Designing a minibinder against the flagellar protein FlbD

The binder in this study covered a patch of FlbD, a flagellar protein from Actinomycetes, where beta strands meet two loops. Neighboring arginines and a lysine give this surface positive charge, and around them lie small polar groups, an aspartate and a few hydrophobic side chains. All structures and binding outcomes described here were computed, not measured.

Target sequence: MIICTRRNGTSFALNPDLIERIEATPDTVITLVSGTKYVVAEPVDDLVHAVRDFRASVLIATNTPPSPDVPRQARLRSVSNPES

Starting binder: SFFANLSRRERRIFRRHFRRLARRLARRFPRLGRAVRRLARAGIAPAGAADAFDRAASRLLGSDDLFDAAQQFWVVFTDRAIRDIRRERRRRQ

Modelled complex:
């Protein structure tokens, strides 16, 4: 999930896998694959970086070995369980 | 904003689409549609229209879900207004 900010100042979490495109016209507009559009306060580059950082954090979590105290529990998930 | 430095002709295009925005809103969000129509009659400067719309939507619509729904109308308005203004600029070149 990435955090986006509405122009009224409130935030929402967005699944970046649903993003079709992000454009500045000149407001930053996110178009989802459903056709829904959001006008957000962040510039396009900040959203691009947020998506990249989210994807990187998922990869880091999948590549982090579990603590020695935590059994593998991930038959339904590919991320480490941080409980130890 | 894109709307900050419009020519006289481009401001006419903007005002036409802004009135259409008011009419489109009237079915789904009648109070917001009336507010936008009042802004159009008062001669709202194009550069200030986004802020005025957002403030009206925040005051008149009681939830973020309704604010998001109103933003769909705003996006359609800006897409069409900007397309027509760009078309006008190309004709003048």
């Amino acid at each position: 999930m990435i955090i986006c900010t509405r122009r009224n100042g409130t935030s929402f979490a967005l699944n970046p896998d649903l993003i079709e495109r992000i454009e500045a016209t000149p407001d930053t507009v996110i178009t989802l694959v459903s056709g829904t559009k959001y006008v957000v306060a962040e510039p396009v580059d900040d959203l691009v970086h947020a998506v990249r950082d989210f994807r990187a954090s998922v990869l880091i979590a999948t590549n982090t070995p579990p603590s020695p105290d935590v059994p593998r529990q991930a038959r339904l998930r590919s991320v480490s369980n941080p409980e130890s | 904003s894109f709307f900050a430095n419009l020519s006289r002709r481009e401001r006419r295009i903007f005002r036409r689409h802004f009135r259409r925005l008011a009419r489109r809103l009237a079915r789904r969000f009648p109070r917001l549609g009336r507010a936008v129509r009042r802004l159009a009659r008062a001669g709202i400067a194009p550069a200030g229209a986004a802020d005025a719309f957002d403030r009206a939507a925040s005051r008149l619509l009681g939830s973020d879900d309704l604010f998001d729904a109103a933003q769909q109308f705003w996006v359609v308005f800006t897409d069409r207004a900007i397309r027509d203004i760009r078309r006008e600029r190309r004709r003048r070149q």

The starting binder made most of its contacts through helix 4. There, D64 and D68 formed salt bridges with target R6, F67 lay against target R6 and N8, and Q72 and V75 met target K37. Binder D54, in helix 3, paired with target R7, while F2, in a loop, rested on target P26. Each trial edited the baseline, the best design so far, beginning with this one.

Trial 1 made the edits D54H/D64S/F67S, and predicted binding was far weaker. They removed the acids that paired with target R7 and R6, along with the ring that covered R6 and N8. The variant could not be placed reliably on the target, and the loss could not be assigned to any one edit.

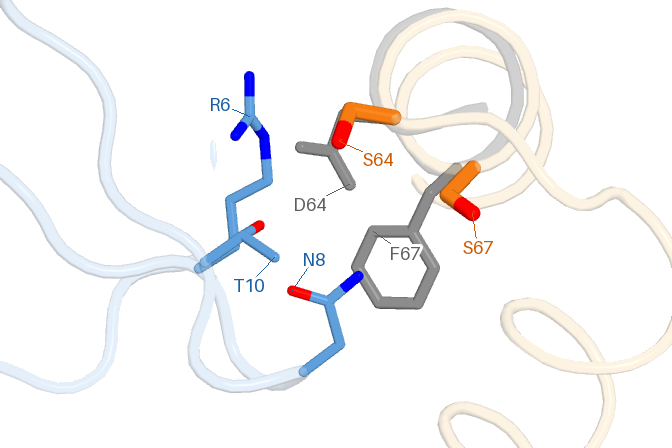
D64S and F67S beside target R6, N8 and T10, with old side chains in gray, new ones in orange and target residues in blue. In every panel, a dashed line is a polar contact in that particular model; a bond that most other predictions lack is treated as absent in the text.

Trial 2, I82Y in helix 4, left predicted binding about the same. Isoleucine had only grazed target T25, whereas the larger tyrosine lay against T25 and P26. Binder F3 also reached target P26, and binder W74 gained a hydrogen bond to target D27. The added contacts brought no clear benefit, and the edit was not kept.

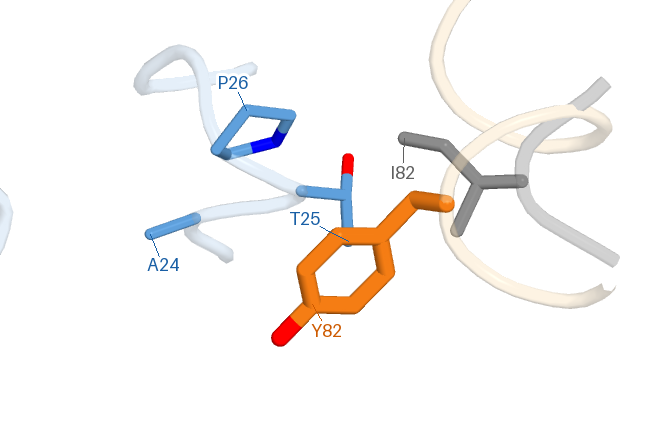
I82Y with target A24, T25 and P26.

In trial 3, D64Q was expected to reduce affinity. Besides its salt bridge to target R6, the aspartate had made hydrogen bonds to target N8 and T10. Glutamine is neutral and one carbon longer, and the extra length may have put its polar end out of register, though the model gave no dependable geometry to check.

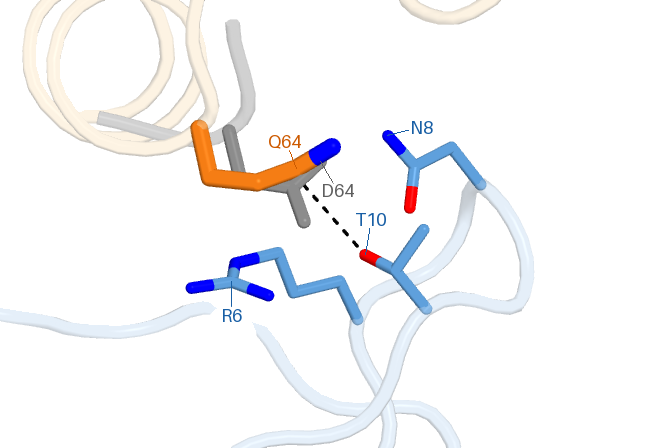
D64Q with target R6, N8 and T10.

Trial 4, I82M, ranked about level with the baseline. The flexible methionine gave up isoleucine's faint touch on target T25 and found no lasting partner, while binder F2 picked up contacts with target T25 and D27. Position 82 appeared tolerant, and isoleucine stayed.

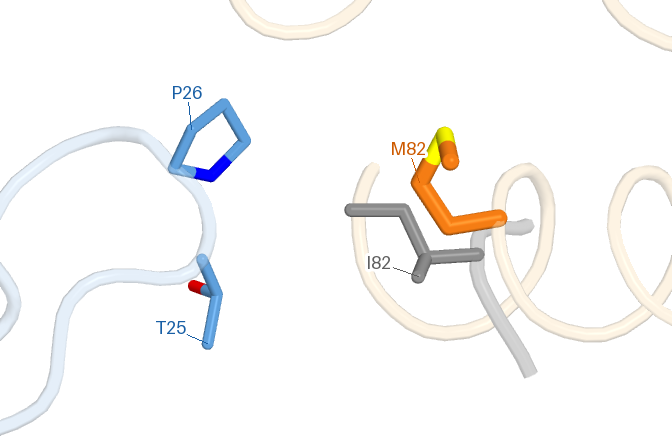
I82M near target T25 and P26.

With F67V, the binder in trial 5 was predicted to bind more weakly. Phenylalanine had offered a broad, flat face to target R6 and N8, and a short, branched valine probably could not span them. Its own contacts remained uncertain.

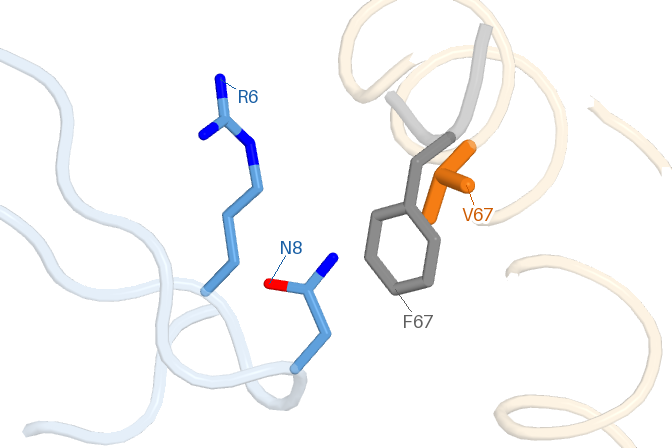
F67V beside target R6 and N8.

Trial 6 combined D54N/Q71D and ranked lower. It neutralized the helix 3 partner of target R7 and put an acid on helix 4, where Q71 had brushed target R7 and V39. The new charge may have been a poor substitute for the old salt bridge, but no clear binding arrangement emerged and either edit could have been responsible.

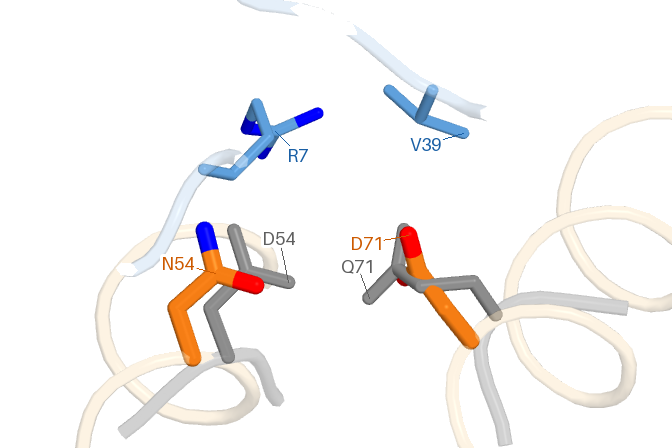
D54N and Q71D with target R7 and V39.

For D64F/F67M in trial 7, predicted binding was much weaker. Phenylalanine at 64 could supply none of the aspartate's polar bonds to target R6, N8 and T10, and methionine at 67 lacked the flat ring. The complex was poorly defined, so a mismatch between greasy side chains and this polar patch was only a plausible explanation.

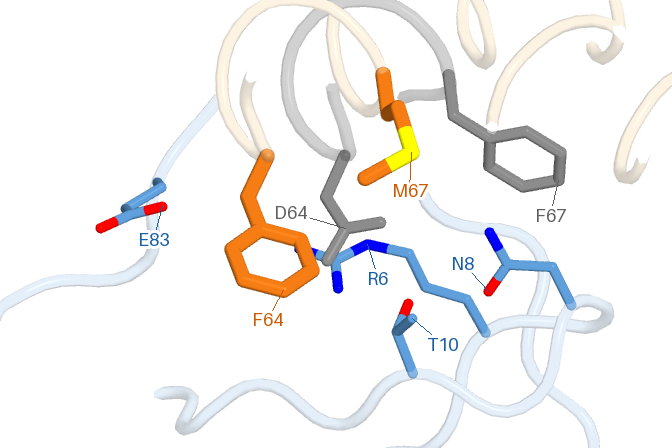
D64F and F67M with target R6, N8, T10 and E83.

Trial 8, S1E/Q71T/Q72Y, ranked far lower. Binder S1 and Q71 had made only glancing contacts, but Q72 had hydrogen-bonded to the backbone of target K37. A bulky tyrosine may not have fitted against that strand, although three simultaneous edits and an uncertain placement left the cause open.

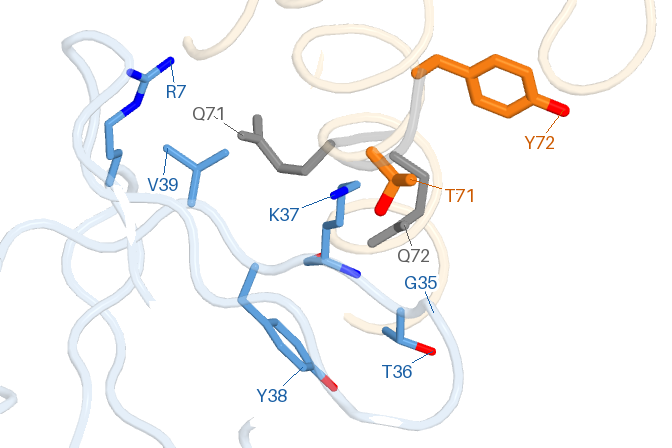
Q71T and Q72Y, laid onto the earlier design's pose, with target R7 and G35 through V39.

In trial 9, D68Y was expected to reduce affinity sharply. The aspartate had sat against target R6 and Y38 and formed a salt bridge with the arginine. No trustworthy complex was obtained with tyrosine, which probably cost the charge pairing and may also have crowded the site.

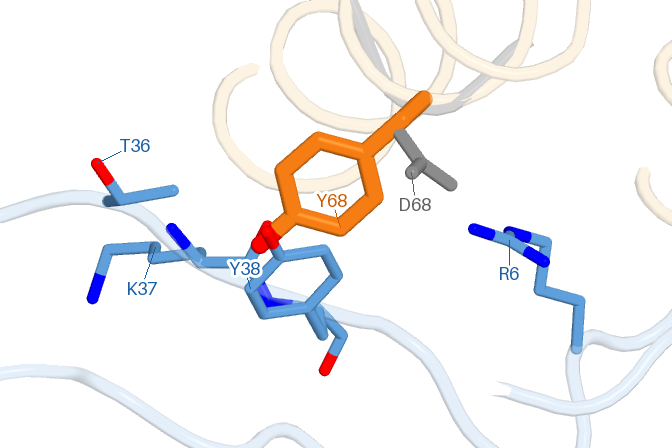
D68Y, laid onto the earlier design's pose, with target R6, T36, K37 and Y38.

Trial 10 introduced D65E/F67D/E88D, and the variant was predicted to bind more weakly. Of these helix 4 residues, only F67 had been in steady contact with the target. The new contacts were unresolved, but the result suggested that an acid near target R6 could not stand in for the ring. The starting design remained the baseline.

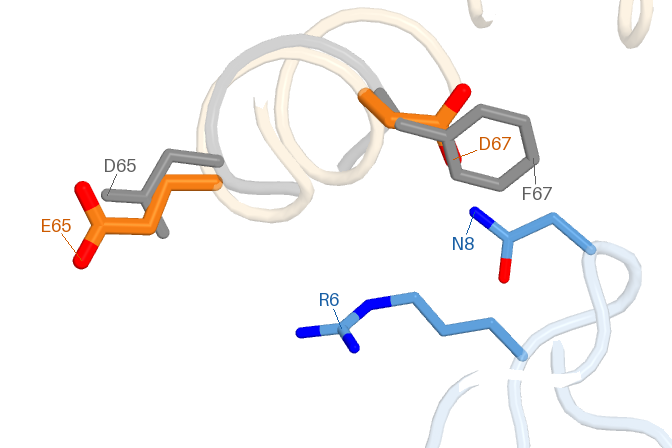
F67D and D65E with target R6 and N8.

Trial 11, D64N/Q72N/R80D, was expected to enhance affinity. N64 lost the salt bridge to target R6 but still lay against it and kept the hydrogen bonds to target N8 and T10, suggesting that aspartate's size and polarity mattered more than its charge. The shorter N72 retained the bond to the backbone of target K37, and position 80 had no stable contact before or after. Binder W74 gained a hydrogen bond to target D27, as it had without benefit in trial 2. No single edit could be credited, and all three entered the baseline.

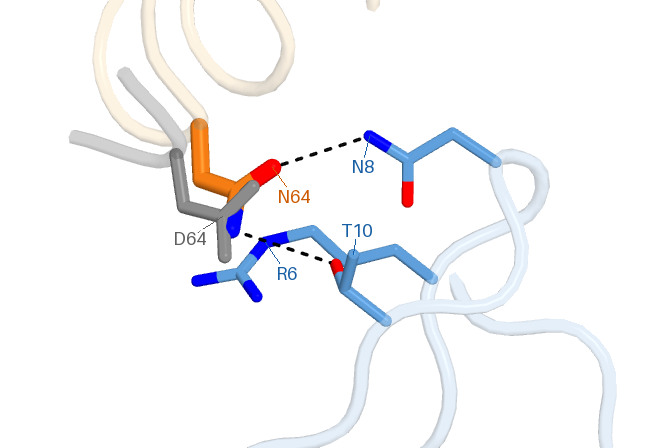
D64N with target R6, N8 and T10.

Trial 12 added S58D/V76D, and predicted binding was stronger. In helix 3, serine had scarcely reached target N8, whereas D58 pressed against it and formed a hydrogen bond. Neither residue at 76, in helix 4, held a target contact. The new bond may have helped, as may extra negative charge on an arginine-rich binder facing a basic patch. Both edits were carried forward.

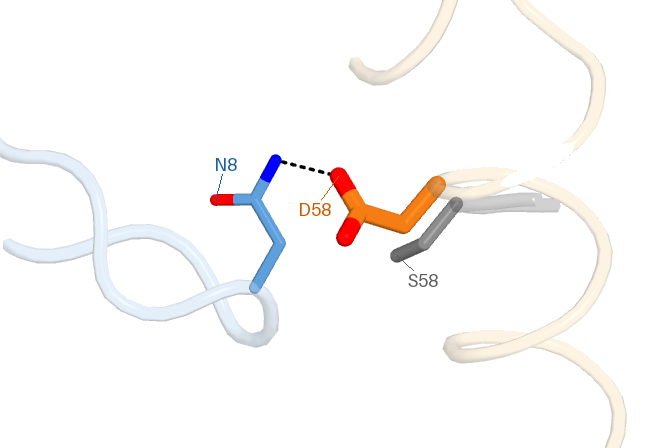
S58D beside target N8.

F67Y, in trial 13, ranked far below this baseline. Tyrosine covered target R6 and N8 as phenylalanine had, while a hydrogen bond that binder Q71 made to target R7 in the baseline disappeared. The added hydroxyl may have been hard to accommodate, but the contacts did not explain so large a drop.

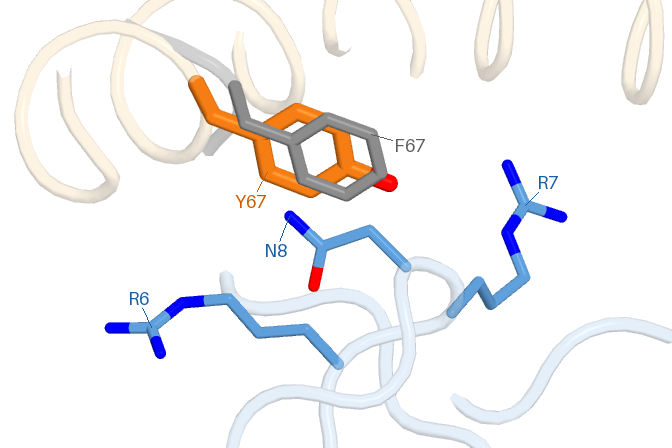
F67Y with target R6, R7 and N8.

Trial 14, F2L/F67W/V75F, was predicted to bind far more weakly. In the baseline, F2 only skimmed target P26, F67 lay on target R6 and N8, and V75 rested against target V29. Enlarging two side chains on the contact face of helix 4 may have prevented it from seating, though the variant's position was too uncertain to tell.

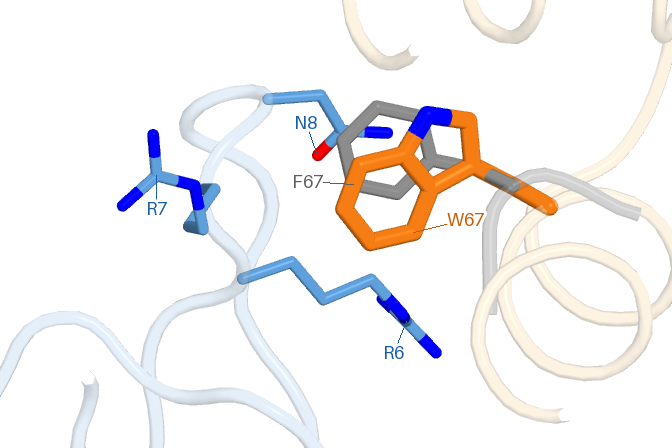
F67W with target R6, R7 and N8.

In trial 15, N64H weakened predicted binding. Histidine still touched target R6 and T10 but lost asparagine's hydrogen bonds to N8 and T10. Together with D64Q, this pointed to a site that needs a short side chain with precisely placed polar atoms.

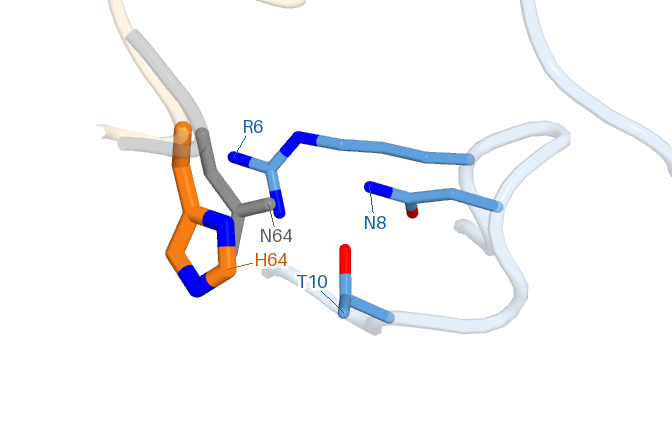
N64H with target R6, N8 and T10.

Trial 16 made D54E/D68A/I82L and ranked much lower. The edits lengthened the acid paired with target R7, removed the acid paired with target R6, and altered a light contact with target T25 and P26. No reliable complex resulted. Given trial 9, losing D68 was a likely contributor, though it was not tested alone here.

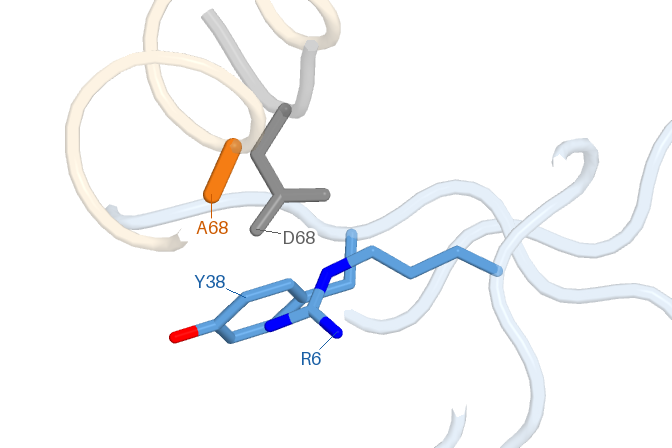
D68A with target R6 and Y38.

With A50R in helix 3, the binder in trial 17 was predicted to bind more tightly. Alanine had made no lasting contact, but the long arginine reached target D27 to form a salt bridge and lay against target R7, despite their like charges. Binder D51 gained a salt bridge to that same R7, which may have offset the repulsion, and binder F67 now touched it too. The hydrogen bond from binder Q71 to target R7 was lost, so it was apparently dispensable. The edit was kept.

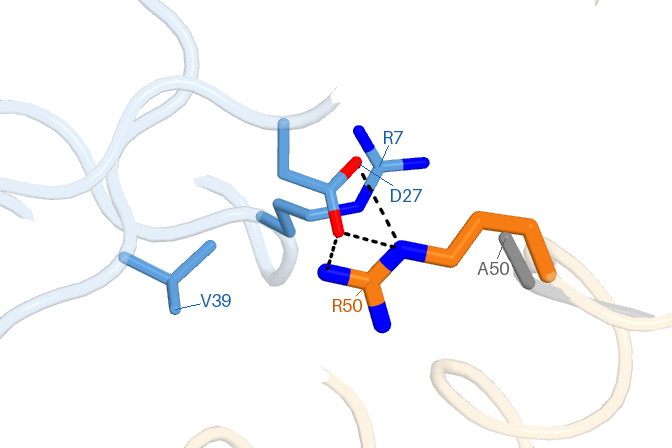
A50R with target R7, D27 and V39.

The best design overall carried A50R/S58D/D64N/Q72N/V76D/R80D. It ranked far higher than the starting binder, and its interface was predicted with confidence.

Final binder: SFFANLSRRERRIFRRHFRRLARRLARRFPRLGRAVRRLARAGIAPAGARDAFDRAADRLLGSNDLFDAAQNFWVDFTDDAIRDIRRERRRRQ

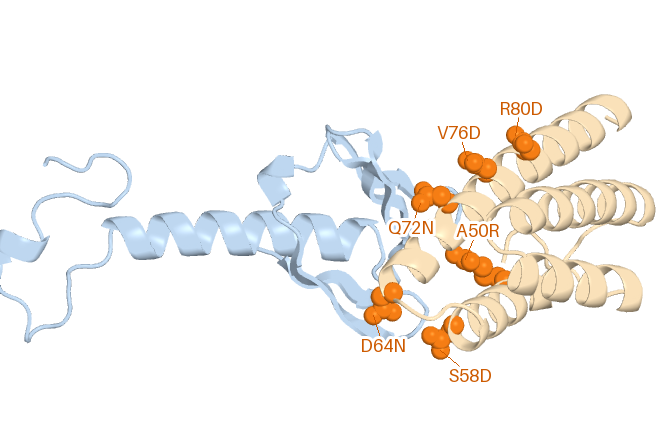
The final complex, with the target in pale blue, the binder in pale orange and side chains that differ from the start as orange spheres.

For this face of FlbD, the predictions favor a binder organized around target R6, R7 and N8. Aspartates suit the arginines, with binder D68 facing R6 and binder D51 and D54 facing R7, while phenylalanine at 67 covers all three residues. Short hydrogen-bonding side chains suit the polar groups nearby: aspartate at 58 for target N8, and asparagine or aspartate at 64 for target N8 and T10. Around this core, the favored design has an arginine at 50 and a tryptophan at 74 for target D27, an amide at 72 for the backbone of target K37, and a valine at 75 against target V29.

The predictions argue against replacing F67, even with tyrosine, against longer or ring-bearing side chains at 64, and against giving up the acid at 68. Changes at 54 also fared poorly, though only ever in combination, and extra bulk at 82 brought no predicted gain.